A tryptophan, the only one in the site, marks one end of the helical surface that this nanobody was modelled against. The target is a UrcA family protein from Gluconobacter, possibly just one domain of it. Structures and binding changes alike came from a computational model that judges predicted interfaces, and none was measured.

Target: MIRFSTLLLCALSTASLALPLQAADAAPTGIGTSSTEIDLSSLDLTATRDWTIANQKIARASHAVCQKLIQDNWLPDTEAADCEQDAFSRAHEDLYALRDQQRTLHQSGHQNGHVLLALSAGK

Starting nanobody: QVQLQESGGGLVQAGGSLRLSCAASGSILGGVFVTWYRQAPGKQREWVATMFIDGGDDYASSVEGRFTLSRDNAKNTVYLQMNSLKPEDTAVYYCNLDTFAGDYWGQGTQVTVSS

The two are predicted to dock like this:
Amino acid sequence: MIRFSTLLLCALSTASLALPLQAADAAPTGIGTSSTEIDLSSLDLTATRDWTIANQKIARASHAVCQKLIQDNWLPDTEAADCEQDAFSRAHEDLYALRDQQRTLHQSGHQNGHVLLALSAGK
Amino acid sequence: QVQLQESGGGLVQAGGSLRLSCAASGSILGGVFVTWYRQAPGKQREWVATMFIDGGDDYASSVEGRFTLSRDNAKNTVYLQMNSLKPEDTAVYYCNLDTFAGDYWGQGTQVTVSS
Repeated sequence: MIRFSTLLLCALSTASLALPLQAADAAPTGIGTSSTEIDLSSLDLTATRDWTIANQKIARASHAVCQKLIQDNWLPDTEAADCEQDAFSRAHEDLYALRDQQRTLHQSGHQNGHVLLALSAGK
Repeated sequence: QVQLQESGGGLVQAGGSLRLSCAASGSILGGVFVTWYRQAPGKQREWVATMFIDGGDDYASSVEGRFTLSRDNAKNTVYLQMNSLKPEDTAVYYCNLDTFAGDYWGQGTQVTVSS
């Protein structure tokens, strides 16, 4: 790995890639993948304004993960729209499931907990 | 470089109907959802309804059952059918198109419902 050999001055590797299970920036799996986590903990998905914000967040995340694949040459830019639509559709279904969970919690008098939504693209 | 144009606003008597259109021009790559907002004079902008391009619809409780979203994919146009209009529906109506990269606003169309 070129980056772990480091700069000659420091003789330190850029060990930021020493752990192949790191999710952000690099997925050195031999298959191009990109992923991110979206923190929805501050949102009430049963409230219309927060529902819109959550959908904007997953739309922007879908764009970001697909642009990463294009930037890293795993995806031609002509396939960006299909990549984004596929990533959004999967996350959007998860978002509906989370909203249903929050409706149930609100009816039982519970507050929402820590909410992370995973969003990924690639093979 | 997406431009939105709302149309179909106007003056109508209470109980009447109008259909608003939100047409996108220019390149629309990856449109995700369209939201209608409205703003009456002196009030904050209010959410009305959202159509997801993959088929889900959501409505504000004040318009549910009276307003219906639809889309013509060939024309890149979203419609808001407004039935049983009330004076409190009087506002400037705006559409917002959310894409994967950002969102775009139209200029608005006036709806006036007289009693």

Residues are numbered sequentially along each chain, without an antibody numbering scheme. Every mutation was in the nanobody, and each mutant was built from and compared with the incumbent, the best design up to then.

The first mutant changed valine 32 to glutamate, phenylalanine 52 to valine, glycine 56 to arginine and aspartate 58 to serine. On the target, Val32 had rested against Ala59 and Phe88, Phe52 against Asn55 and His92, and Asp58 had hydrogen-bonded to Trp51; Gly56 had no lasting contact. Predicted affinity was far lower, with no reliable pose. Losing a ring and putting a charge beside nonpolar residues were both plausible causes.

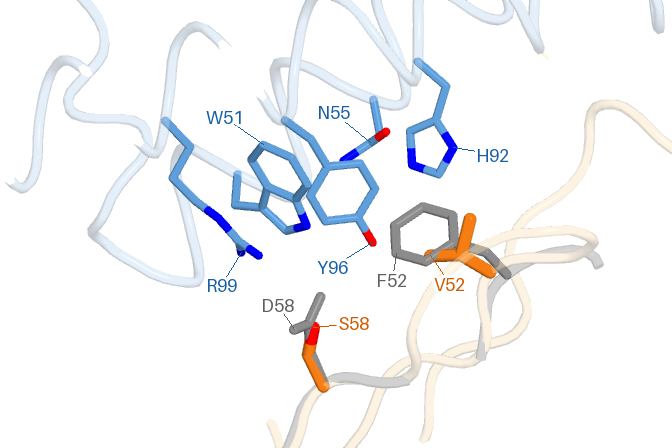
Phenylalanine 52 to valine and aspartate 58 to serine, overlaid on the incumbent's pose near target Trp51, Asn55 and His92, with old side chains gray, new ones orange and target residues blue. Dashes in these pictures mark polar contacts in a single prediction; the text goes by what most predictions agree on, which may be fewer bonds.

Next came aspartate 103 to glutamine, at a CDR3 position that only grazed the target's Arg60. This was predicted to weaken binding. Glutamine brushed target Gln56 and Arg60, so the cost may have been the loss of negative charge near the arginine.

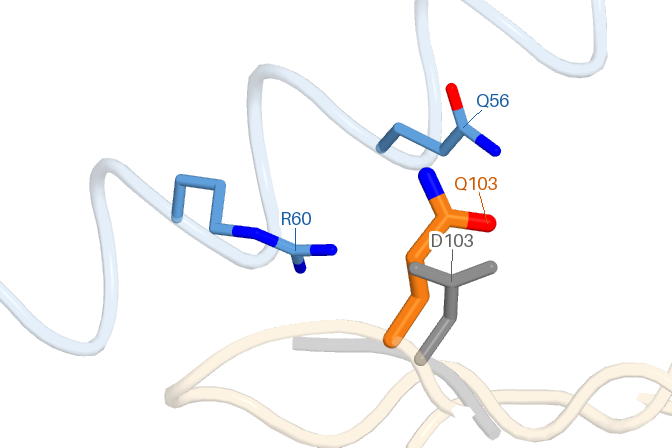
Aspartate 103 to glutamine, with target Gln56 and Arg60.

Glycine 56 to asparagine was paired with phenylalanine 100 to leucine. Unlike the uninvolved glycine, Phe100 lay against a broad patch of the target: Ala59, Ser62, His63, Glu84, Gln85 and Phe88. The pair was expected to hurt badly, and the model could not place the nanobody with confidence. Leucine may have been too small to replace the flat ring.

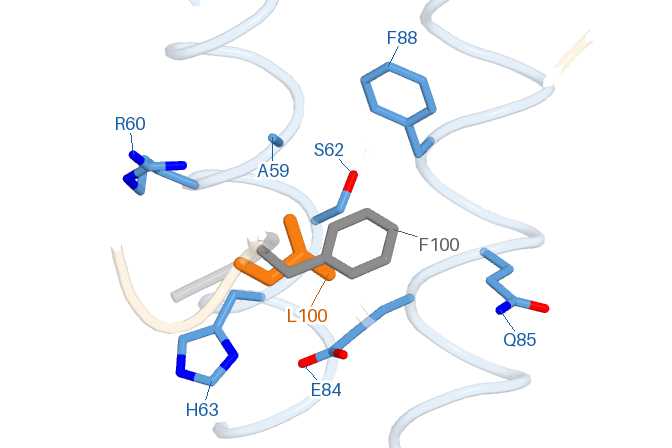
Phenylalanine 100 to leucine, overlaid on the incumbent's pose near target Ala59, His63, Glu84 and Phe88.

Valine 32 to leucine, beside target Ala59 and Phe88, came with glycine 56 to proline, still away from any steady contact. Predicted affinity fell and the pose was uncertain. Leucine could have crowded the interface, or proline could have strained CDR2.

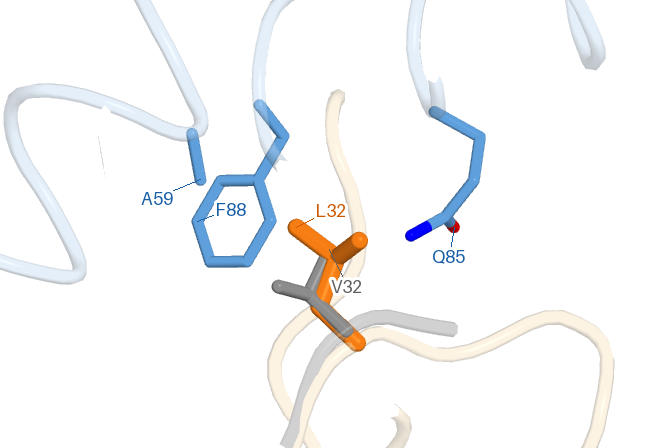
Valine 32 to leucine, with target Ala59, Gln85 and Phe88.

Phenylalanine 52 to tyrosine added a hydroxyl to the ring lying against target Asn55 and His92. The mutation was predicted to strengthen binding, and this mutant became the incumbent. Tyr52 kept that packing and hydrogen-bonded to target Trp51, while the nanobody's Asp58 gained a hydrogen bond to target Tyr96. The hydroxyl apparently added a polar link without sacrificing the ring's fit.

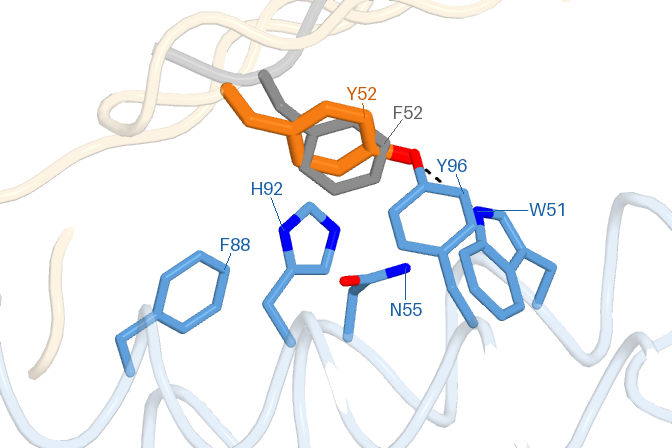
Phenylalanine 52 to tyrosine, with target Trp51, Asn55, His92 and Tyr96.

Another mutant combined glycine 30 to arginine, tyrosine 52 to histidine, glycine 102 to histidine and aspartate 103 to glutamine. Gly30 had no regular partner, Tyr52 engaged target Trp51, Asn55 and His92, and the other two skimmed target Arg60. Predicted affinity dropped sharply, leaving no dependable pose. Gln103 had already been unfavorable alone, but the others' shares were unknown.

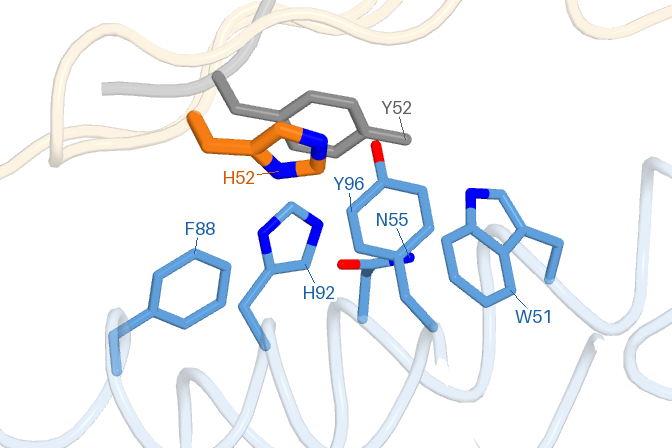
Tyrosine 52 to histidine, with target Trp51, Asn55 and His92.

Phenylalanine 33 to glutamine and phenylalanine 100 to arginine replaced the rings against the target's Asn55 and Gln56 and its patch around His63, respectively. Together they were predicted to weaken binding greatly, and no convincing pose emerged. Flexible polar chains probably covered these surfaces poorly.

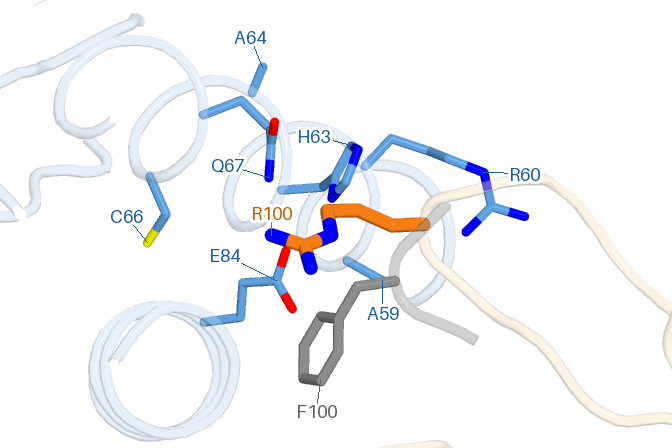
Phenylalanine 100 to arginine, overlaid on the incumbent's pose near target Ala59, Arg60, His63 and Glu84.

Phenylalanine 33 to tyrosine, again by target Asn55 and Gln56, was tried with alanine 101 to tryptophan, where the methyl group had met target His63. Predicted affinity was much lower, and the nanobody's placement was unresolved. Both mutations added bulk, perhaps more than there was room for.

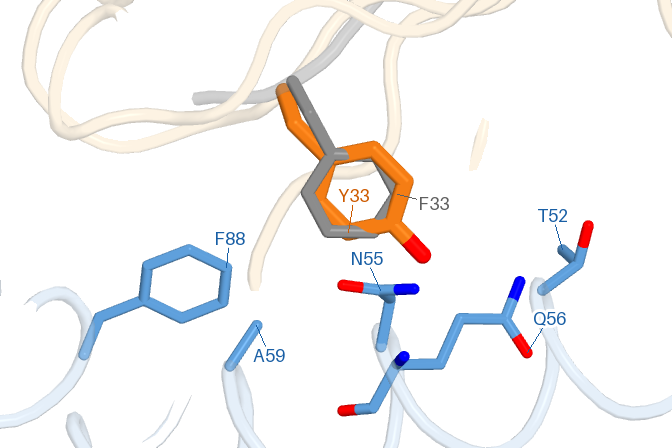
Phenylalanine 33 to tyrosine, with target Asn55, Gln56 and Phe88.

Phenylalanine 100 to tryptophan enlarged the ring touching target Ala59, Ser62, His63, Glu84 and Phe88. It was expected to hurt. Trp100 retained only His63, and the nanobody's Thr99 lost its backbone hydrogen bond to target Arg60. New packing from CDR1 and CDR2 onto target Ala59 and Phe88 did not compensate. The larger ring seemed to fit poorly and shift the nanobody.

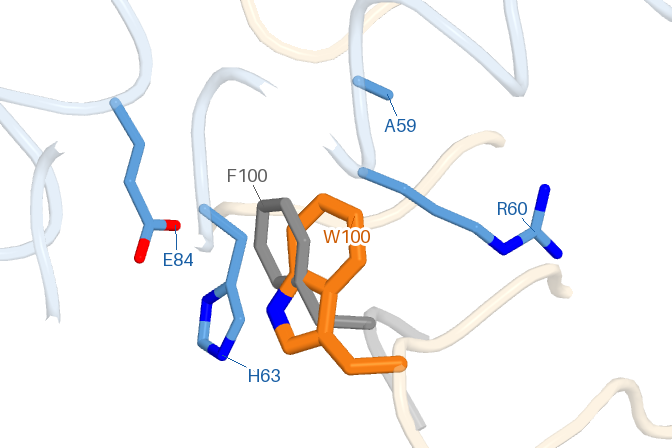
Phenylalanine 100 to tryptophan, with the old nanobody overlaid on the new pose near target Ala59, Arg60, His63 and Glu84.

Tyrosine 52 to alanine removed the ring that met target Trp51, Asn55 and His92. On its own, this lowered predicted affinity steeply and left no trustworthy pose. Since either phenylalanine or tyrosine had supported a pose, the ring itself was probably what mattered most.

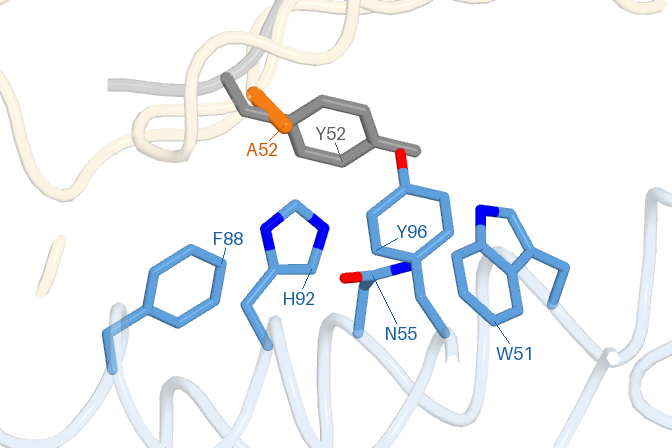
Tyrosine 52 to alanine, overlaid on the incumbent's pose near target Trp51, Asn55 and His92.

Glycine 30 to glutamate, at a position without steady contacts, accompanied aspartate 98 to leucine. Asp98 had formed a hydrogen bond with target Gln56 and a salt bridge with target Arg60. The combination was expected to hurt severely, and its pose was in doubt. Leucine could make neither bond, though the CDR1 mutation might also have been responsible.

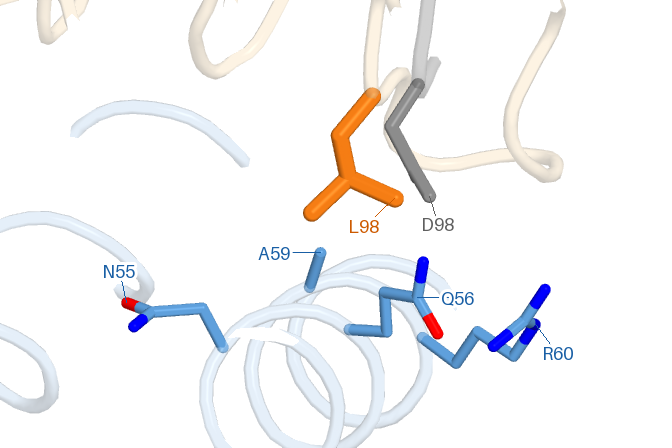
Aspartate 98 to leucine, with target Gln56, Ala59 and Arg60.

Glycine 56 to isoleucine was then joined by aspartate 98 to glutamate, altering the contact-free CDR2 position and the partner of target Gln56 and Arg60. Predicted affinity was higher, and both mutations were carried forward. Ile56 reached target Tyr96, while Glu98 preserved the polar bonds and also leaned on Gln56. The added packing, from either or both, seemingly outweighed the lost hydrogen bonds from nanobody Asp58 to target Trp51 and from nanobody Thr99 to target Arg60.

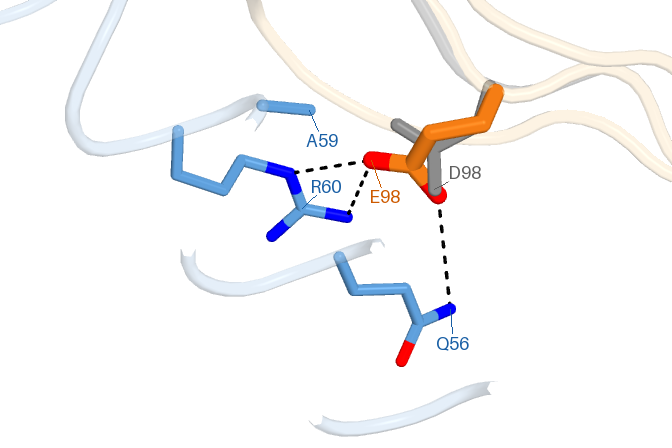
Aspartate 98 to glutamate, with target Gln56, Ala59 and Arg60.

The next pair was tyrosine 52 to phenylalanine and phenylalanine 100 to arginine. Tyr52 now hydrogen-bonded to target Trp51 and Asn55 and also touched Phe88 and His92; Phe100 still filled its patch. This mutant was predicted to weaken binding considerably. Phe52 kept the packing without the hydrogen bonds, but Arg100 held only target His63, and fresh CDR2 contacts with target Gln85, Phe88 and Ser89 did not make up for it. Arginine was the likelier culprit, as the starting design had accommodated Phe52.

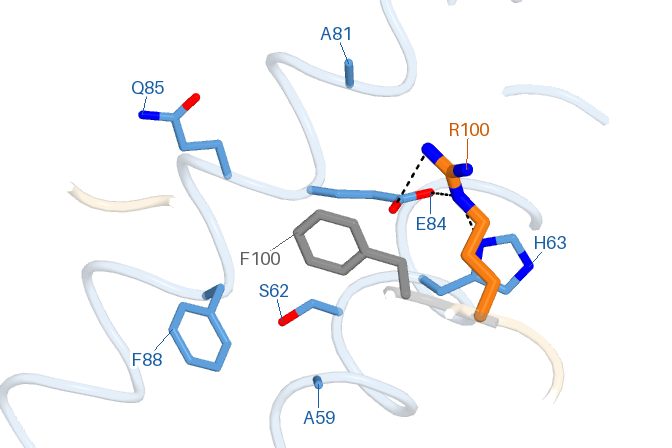
Phenylalanine 100 to arginine, with target Ala59, His63, Glu84 and Phe88.

Phenylalanine 33 to tryptophan and aspartate 54 to glutamate enlarged the residue against target Asn55 and Gln56 and the one hydrogen-bonded to target His92. Predicted affinity was far lower, without a credible pose. Either larger side chain might have upset a close fit.

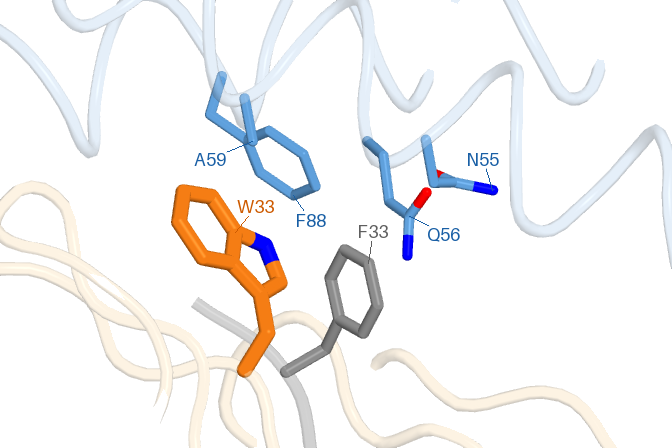
Phenylalanine 33 to tryptophan, with target Asn55, Gln56 and Phe88.

Aspartate 58 to glutamate came with alanine 101 to serine. Asp58 had hydrogen-bonded to target Tyr96, and Ala101 had only lightly met target Arg60 and His63. These were expected to help, giving a new incumbent. Glu58 hydrogen-bonded to target Trp51 and Tyr96, lay against Tyr96 and formed a salt bridge with Arg99, while Ser101 settled against target His63. The acid's longer reach was an attractive explanation, although serine's part was not separated.

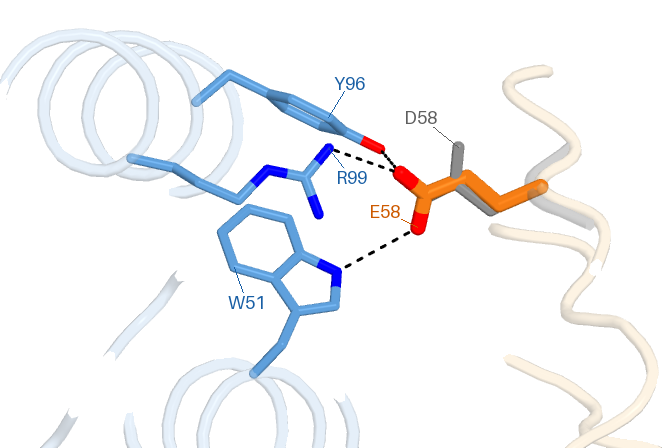
Aspartate 58 to glutamate, with target Trp51, Tyr96 and Arg99.

Valine 32 to alanine, tyrosine 52 to phenylalanine, glutamate 98 to phenylalanine and aspartate 103 to glutamate were made together. Val32 had touched target Ala59 and Phe88, Tyr52 had hydrogen-bonded to target Trp51 and Asn55, and both acids had salt bridges to target Arg60. Predicted affinity rose, and all were kept.

Ala32 and Glu103 made only glancing contact, and Phe52 rested on target Asn55, Phe88 and His92. Phe98 spread across target Gln56, Ala59 and Arg60, and the backbones of nanobody Thr99, Phe100 and Gly102 gained hydrogen bonds to that arginine. Ring packing and backbone bonds may have more than replaced the salt bridges, but no single mutation could be credited.

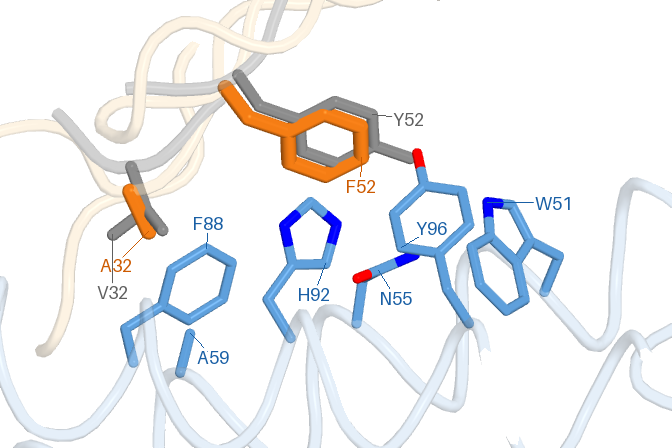
Tyrosine 52 to phenylalanine and valine 32 to alanine, with target Asn55, Ala59, Phe88 and His92.

Aspartate 54 to asparagine neutralized a side chain that touched target Ser89 and hydrogen-bonded to His92. It was predicted to weaken binding greatly. Asn54 kept both contacts and added target Phe88, yet nanobody Glu58 stopped packing against target Tyr96, and nanobody Thr99 and Phe100 lost their backbone bonds to target Arg60. The local contacts did not explain so large a loss; the charge may have helped hold the overall pose.

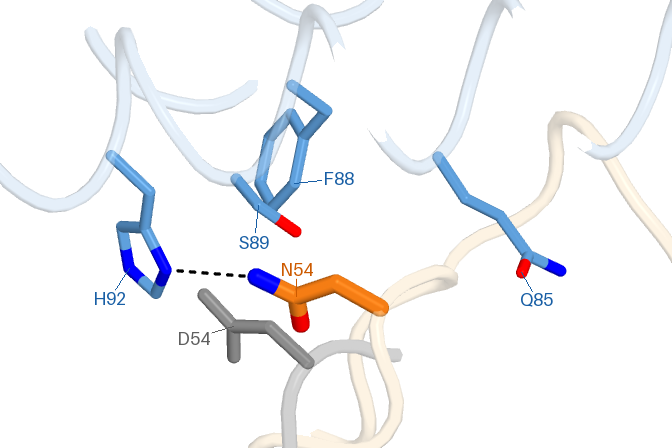
Aspartate 54 to asparagine, with target Phe88, Ser89 and His92.

The best design was therefore the incumbent carrying Ala32, Ile56, Glu58, Phe98, Ser101 and Glu103, with position 52 back at phenylalanine. Its predicted affinity was far higher than at the start, and its interface was modelled confidently.

Best nanobody: QVQLQESGGGLVQAGGSLRLSCAASGSILGGAFVTWYRQAPGKQREWVATMFIDGIDEYASSVEGRFTLSRDNAKNTVYLQMNSLKPEDTAVYYCNLFTFSGEYWGQGTQVTVSS

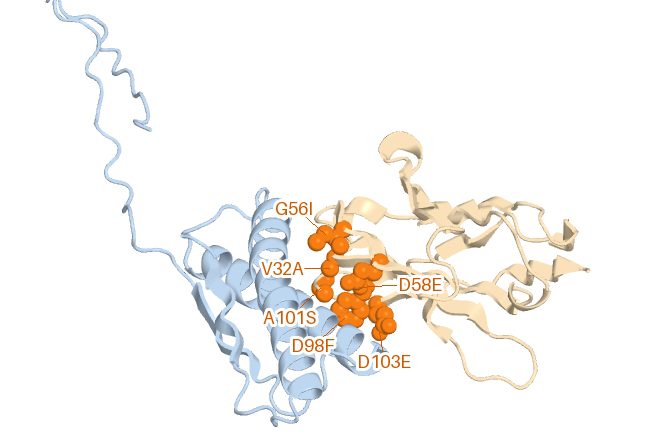
The whole complex, with the target pale blue, the nanobody pale orange and side chains that differ from the start as orange spheres.

For this target, the predictions favored aromatic rings laid along its helices: nanobody Phe100 against target Ala59, His63 and Phe88, phenylalanine or tyrosine at 52 against target Asn55 and His92, and Phe33 by target Asn55 and Gln56. They favored aspartate at 54 for target His92 and, within combinations, isoleucine at 56 for target Tyr96 and glutamate at 58 for target Trp51, Tyr96 and Arg99. The target's Arg60 accepted either an acid at 98 or a phenylalanine there accompanied by CDR3 backbone hydrogen bonds.

The clearest things to avoid, by prediction, were removing the ring at nanobody position 52, enlarging it at 100, and neutralizing 54 or 103. Every replacement of Phe33 also fared badly, as did bulk at 101 and anything larger than valine at 32, though these were only tried alongside other mutations.